The target is an ArsR/SmtB family transcription factor from Agrobacterium: MPKYSFDPLLAADLVDALANCQRFKIVSMLRDGEMDVKSITAELDMAQSAVSQHLKKLRDTKVLKTRRDAQTIFYSVANRSAITLIDAAVEAMSSPPTTPSVMFGPHLPKALMEPLVTRA

The starting design is a 93-residue minibinder: PTFLELPERATRLADEYEEPLIDVRTMFEIVDYDRERRAAAGEGGPDEVSPEMLRELIAVMDEHDPALRRRLSEESFAEYRRIRELLRELAAQ

Co-folded model of the target and the binder:
Amino acid sequence: MPKYSFDPLLAADLVDALANCQRFKIVSMLRDGEMDVKSITAELDMAQSAVSQHLKKLRDTKVLKTRRDAQTIFYSVANRSAITLIDAAVEAMSSPPTTPSVMFGPHLPKALMEPLVTRA
Amino acid sequence: PTFLELPERATRLADEYEEPLIDVRTMFEIVDYDRERRAAAGEGGPDEVSPEMLRELIAVMDEHDPALRRRLSEESFAEYRRIRELLRELAAQ
Repeated sequence: MPKYSFDPLLAADLVDALANCQRFKIVSMLRDGEMDVKSITAELDMAQSAVSQHLKKLRDTKVLKTRRDAQTIFYSVANRSAITLIDAAVEAMSSPPTTPSVMFGPHLPKALMEPLVTRA
Repeated sequence: PTFLELPERATRLADEYEEPLIDVRTMFEIVDYDRERRAAAGEGGPDEVSPEMLRELIAVMDEHDPALRRRLSEESFAEYRRIRELLRELAAQ
């Protein structure tokens, strides 16, 4: 059983790990399974030497984990909260800002609520 | 010396200790990817590695040298240093 709902320092570290477009892309690519280092490198549009630095950052922050099979190293998501955070970011960027509802109250319960409530 | 035997030698070190060697092995795989890509494009021979990639791999190995000195056995650390020296020789060609 978890001892608490969240740790602010761990949450900040997770956000920081994903606050780079290349690391965001790496974690997104690994959503549904593992990839070997050569496959990850082939998918990134960046200097190849810098890929190792991003992978190190993601491993150090426990977002990714590795598995060895002989000479091959596979990367996969260790902390699924990273995927949840990516999904939330994508949702936020895709949705228009929500207009605040100031009519939410117990004044008149009946017909005045329906036009606003049915907009979903 | 050739680059092609060095990834396997680095892999054997990982049997003793993994964490800093994961970075080193990751960089080896990236360098090997670049070698394969260049060979397929006709930009180099099958065991030819760009000097830029060799220098970057050496830099990663330099970064981890103090941690691996503490963590590896004397024999394994000597092999780590030997591999890096061979990479330096290749980069000097």

The site spans a helical face of the target, including Val37, Lys38, Ser52, Lys56 and Arg59, and neighboring strands and a loop that carry Arg68, Gln71, Ile73 and Tyr75. The binder lays its second helix across this surface, flanked by contacts from its first and third. All structures and binding effects described here are model predictions, not experimental findings. Each step mutates the template, meaning the best design so far.

We begin with Glu36Asn, in the binder's second helix, where the glutamate forms a salt bridge with target Lys38. With this mutation in place, the target is predicted to be engaged less well, so the template stays. Asparagine hardly reaches Lys38, probably because it is shorter and has no charge to attract the lysine.

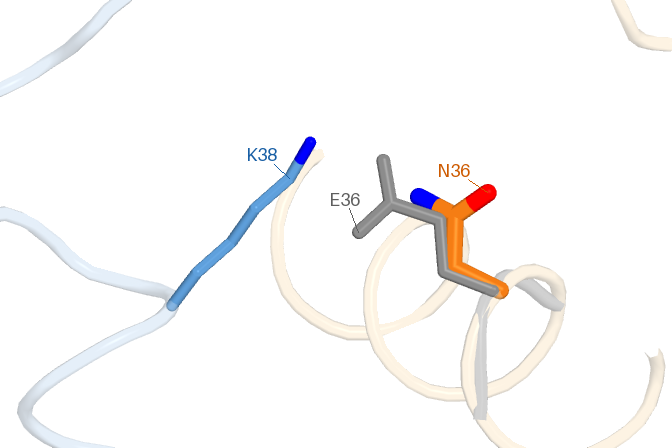
Glu36Asn beside target Lys38, with the old side chain in gray, the new one in orange and the target's residues in blue. In every panel, a dashed line is a polar contact in that particular model; the text goes by what most predictions agree on, which may be fewer bonds.

The next step pairs Ile22Trp, in the second helix, with Glu56Leu, in the third. The isoleucine rests against target Arg59, and the glutamate against target Ser49. Versus the template, the double mutant is predicted to bind far worse and is dropped. The model cannot place it on the target with confidence. Tryptophan may be too bulky here, or leucine a poor partner for serine, but the two effects cannot be separated.

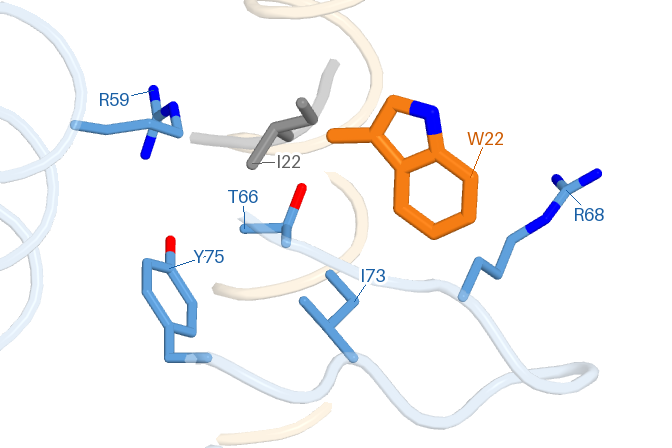
Ile22Trp, laid onto the template's pose, with target Arg59, Thr66, Arg68, Ile73 and Tyr75.

Ala10Met changes a first-helix residue that has no lasting contact with the target. If it is applied, binding is expected to go up, and this variant becomes the template. Methionine makes no stable contact either, so the interface does not explain the gain. An effect on the binder's own packing is one possibility.

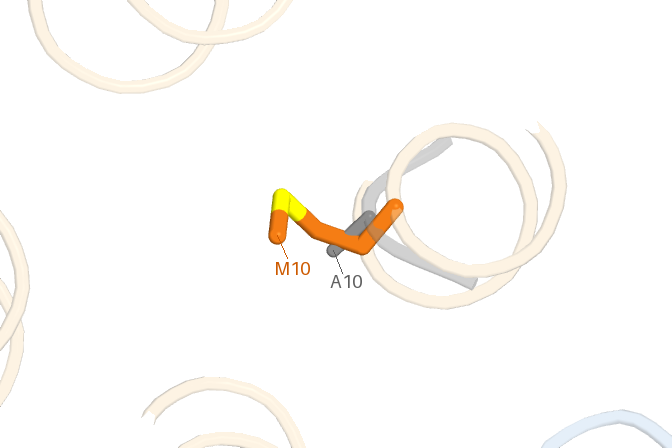
Ala10Met, with no target residue near enough to be drawn.

Ile30Leu alters a second-helix side chain nestled among target Val37, Gln48, Val51 and Ser52. The computed effect is unfavorable for binding, and isoleucine stays. Leucine keeps those partners and adds target Thr41, while nearby contacts shift: binder Met27 leaves target Ser49, and binder Glu56 trades packing on that serine for a hydrogen bond. Isoleucine's shape may simply fit better, a reminder that touching more residues need not help.

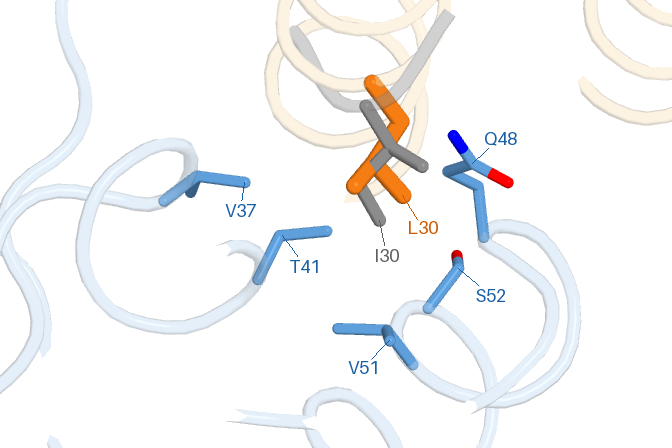
Ile30Leu among target Val37, Thr41, Gln48, Val51 and Ser52.

Asp23Gly removes a second-helix side chain that lies against target Lys56 and forms a salt bridge with target Arg59. The model flags a large loss of affinity, so the mutation is discarded. No reliable bound arrangement emerges. Glycine gives up the charge pairing and also tends to destabilize helices, and both may contribute.

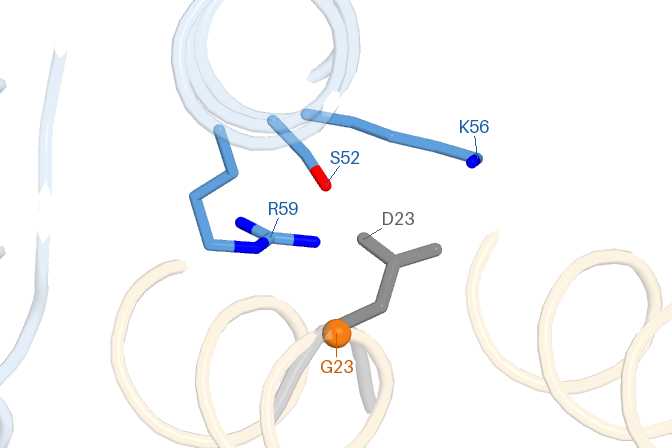
Asp23Gly, overlaid on the template's pose, with target Ser52, Lys56 and Arg59.

Thr11Lys sits in the first helix, where the threonine only grazes target Arg68, Ala70 and Gln71. With lysine there, predicted engagement of the target is much poorer, and the template is unchanged. The lysine does lie against Gln71, which hardly accounts for such a drop. Bringing positive charge toward Arg68 is a plausible cost.

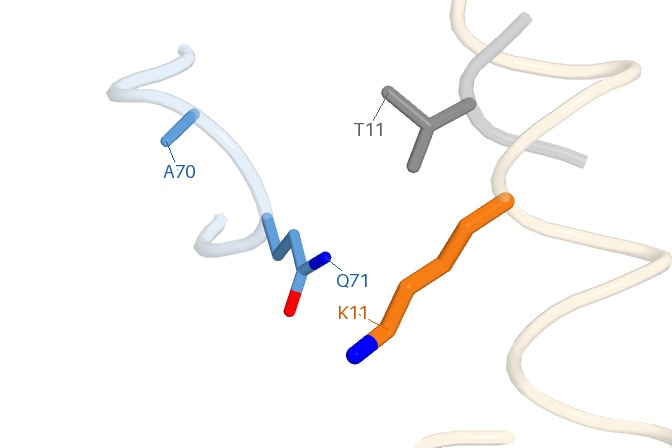
Thr11Lys near target Ala70 and Gln71.

Pro7Gln and Arg25Asp come together. The proline, in the first helix, just brushes target Gln71. The arginine, in the second, contacts target Ile73, hydrogen-bonds to the backbone of target Ala70 and presses against the like-charged target Arg68. Compared with the template, the pair is modelled to bind better, and both mutations are carried forward. Gln7 remains marginal, whereas Asp25 forms a salt bridge with Arg68, and binder Glu36 now also packs against target Lys38. Relief of charge repulsion is a reasonable explanation, although neither mutation is tested alone.

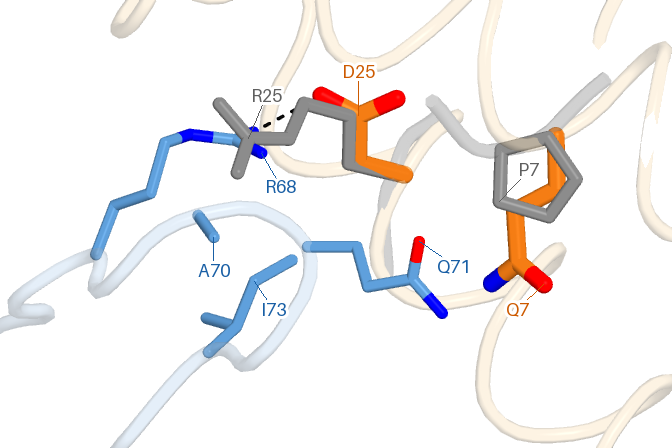
Arg25Asp and Pro7Gln with target Arg68, Ala70, Gln71 and Ile73.

Arg37Ser shortens a second-helix residue that makes only glancing contact with target Gln48. If it is introduced, predicted binding goes down, so arginine is retained. Serine has no persistent target partner, and two other contacts disappear: binder Ile22 with target Thr66, and binder Asp34 with Gln48. The arginine may help indirectly, by keeping its helix in position.

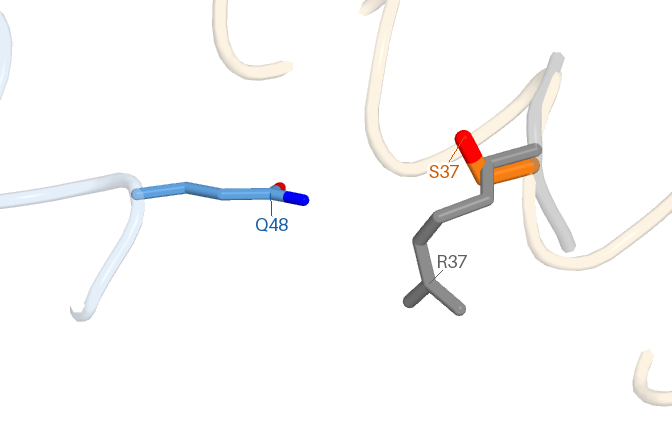
Arg37Ser beside target Gln48.

The following step combines Gln7Met with Asp32Glu. The glutamine skims target Gln71, and the aspartate, in the second helix, packs against target Lys38 in a salt bridge. The modelled effect is strongly unfavorable, and neither mutation is kept. Met7 has no steady contact, while Glu32 loses Lys38 and only brushes Gln71. Preserving a charge does not guarantee preserving its salt bridge, though either mutation could be behind the decline.

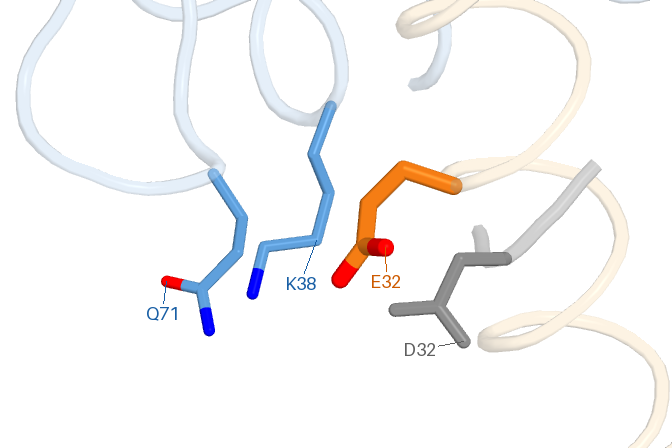
Asp32Glu with target Lys38 and Gln71.

Glu19Arg reverses a charge in the second helix, where the glutamate pairs with target Arg59. The prediction points to a large affinity loss, leaving the template as it is. The salt bridge is gone and the arginine ends up near target Lys62, so repulsion has probably replaced attraction.

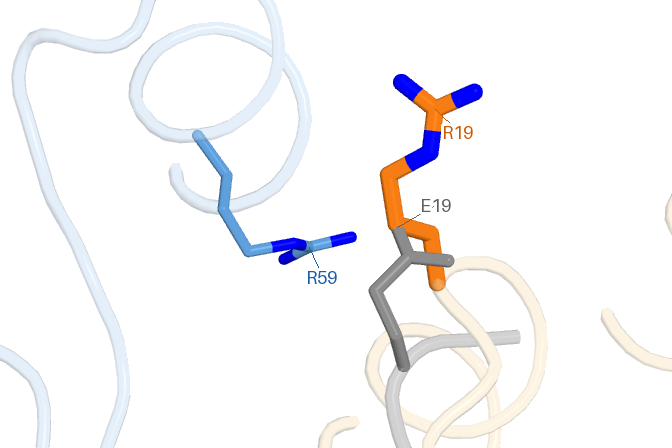
Glu19Arg beside target Arg59.

Asp25Met revisits the binder residue that now lies against target Arg68 and forms a salt bridge with it. With methionine in place, the target is predicted to be engaged better, and this becomes the new template. Met25 packs against target Arg68, Gln71 and Ile73. Binder Glu18 picks up a salt bridge with Arg68, and binder Glu29 gains contact with Gln71. A flexible, nonpolar side chain seems to cover this patch better while a neighbor supplies the charge.

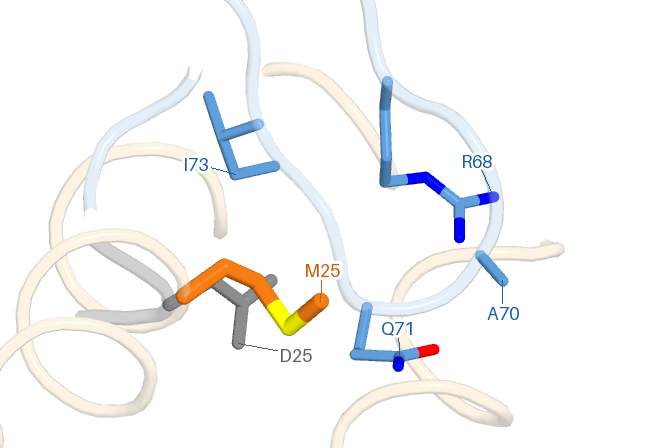
Asp25Met with target Arg68, Ala70, Gln71 and Ile73.

Ala14Tyr enlarges a first-helix residue that touches target Arg68 and hydrogen-bonds to it through the backbone. Against the template, the variant is expected to bind worse and is set aside. Tyrosine reaches Arg68 and target Ile73, but the hydrogen bond is lost, along with packing by binder Gln7, Thr11 and Glu18. The ring may push the first helix away from the target.

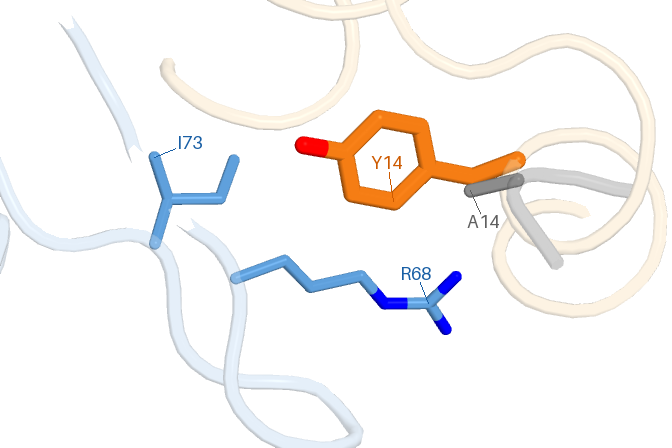
Ala14Tyr with target Arg68 and Ile73.

Met27Pro and Glu29Tyr both fall in the second helix. The methionine lies on target Ser49 and Ser52, and the glutamate on target Val37 and Gln71. If both are applied, computed binding falls sharply, so neither is adopted. Tyr29 adds target Thr72 and Ile73 to its partners, but Pro27 scarcely meets Ser52, and several first-helix contacts vanish. A helix-breaking proline is the natural suspect, although the tyrosine cannot be cleared.

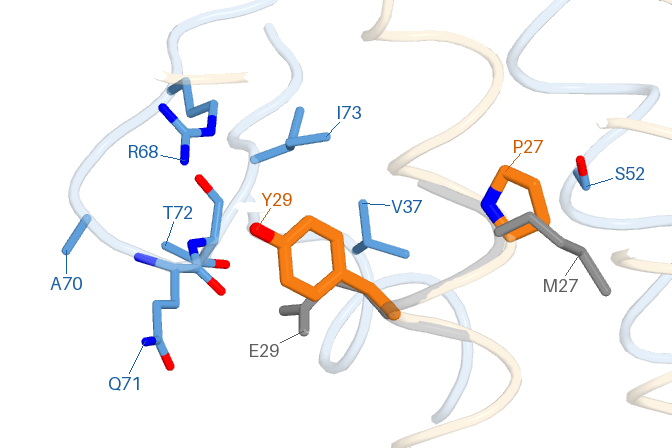
Glu29Tyr and Met27Pro with target Val37, Ser52, Arg68, Ala70, Gln71, Thr72 and Ile73.

Asp32Tyr changes, on its own, the aspartate paired with target Lys38. Its predicted effect on binding is unfavorable, and aspartate remains. Tyrosine finds no lasting contact, and binder Asp23 loses its salt bridge with target Lys56. Since glutamate also missed Lys38, this position appears to call for both negative charge and short reach.

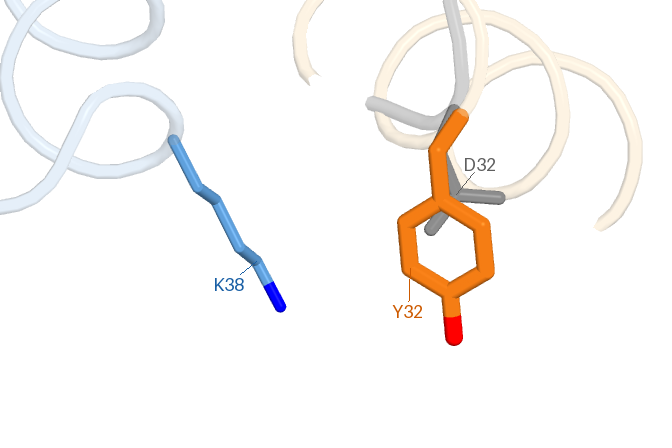
Asp32Tyr beside target Lys38.

Met25His is paired with Glu56Gln. The methionine covers target Arg68, Gln71 and Ile73, while the glutamate touches target Ser49. The model signals a loss of affinity, and the template holds. Gln56 adds a hydrogen bond to Ser49, but His25 keeps only Ile73, and binder Glu18 loses its salt bridge with Arg68. Poorer coverage around Arg68 could be responsible, though a cost from Gln56 is not excluded.

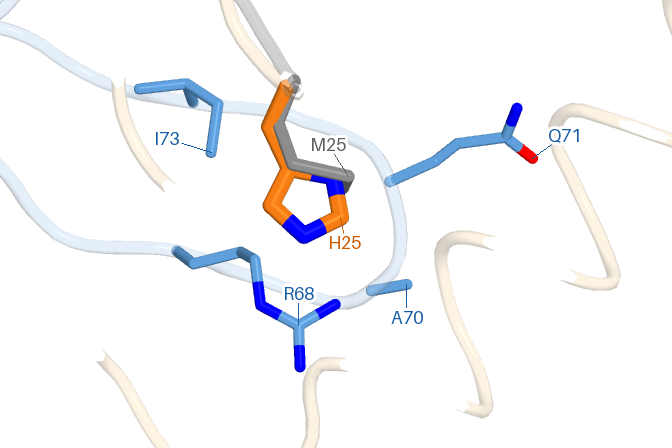
Met25His with target Arg68, Ala70, Gln71 and Ile73.

Asp15Ser accompanies Tyr33Glu. The aspartate, in the first helix, forms a salt bridge with target Arg68, and the tyrosine, in the second, spans target Lys38, Thr41 and Ala42. With both mutations in place, the target is predicted to be held less well, so they are left out. Ser15 barely reaches Arg68. Glu33 keeps Lys38 and Thr41 and hydrogen-bonds to target Gln48, but gives up Ala42. The lost salt bridge, the lost aromatic surface or both may outweigh the new bond.

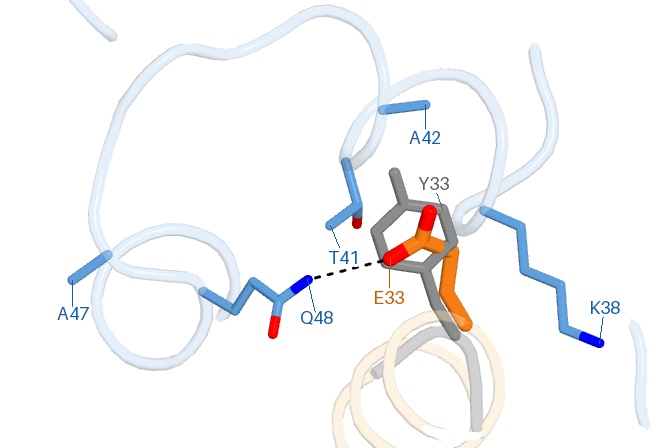
Tyr33Glu with target Lys38, Thr41, Ala42, Ala47 and Gln48.

The best design overall carries Pro7Gln, Ala10Met and Arg25Met. It is predicted to bind far better than the starting design, and its interface is modelled with confidence.

Its sequence is: PTFLELQERMTRLADEYEEPLIDVMTMFEIVDYDRERRAAAGEGGPDEVSPEMLRELIAVMDEHDPALRRRLSEESFAEYRRIRELLRELAAQ

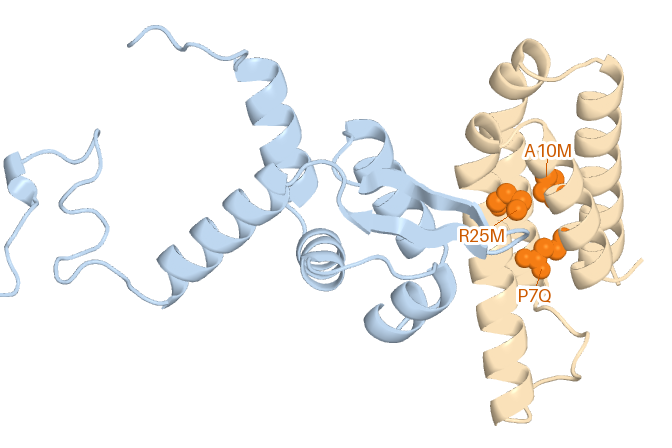
The final complex, with the target in pale blue, the binder in pale orange and the side chains that differ from the start as orange spheres.

For this target, the predictions favor acidic binder residues facing its basic ones: Asp15 and Glu18 toward target Arg68, Glu19 toward target Arg59, Asp23 toward target Lys56 and Arg59, and Asp32 and Glu36 toward target Lys38. Between these salt bridges, they favor well-fitted nonpolar side chains on the binder, especially methionine at 25 and isoleucine at 30, with a small alanine at 14. Binder Ile22, Met27 and Tyr33 look worth keeping, though each was changed only in a pair, and Thr26, with its hydrogen bond to target Tyr75, was never varied. Binder Met10 and Arg37 are also preferred despite little or no direct contact. The predictions argue against positive charge at binder positions 11, 19 and probably 25, against bulky rings at 14 and 32, and against glycine or, less certainly, proline within the second helix.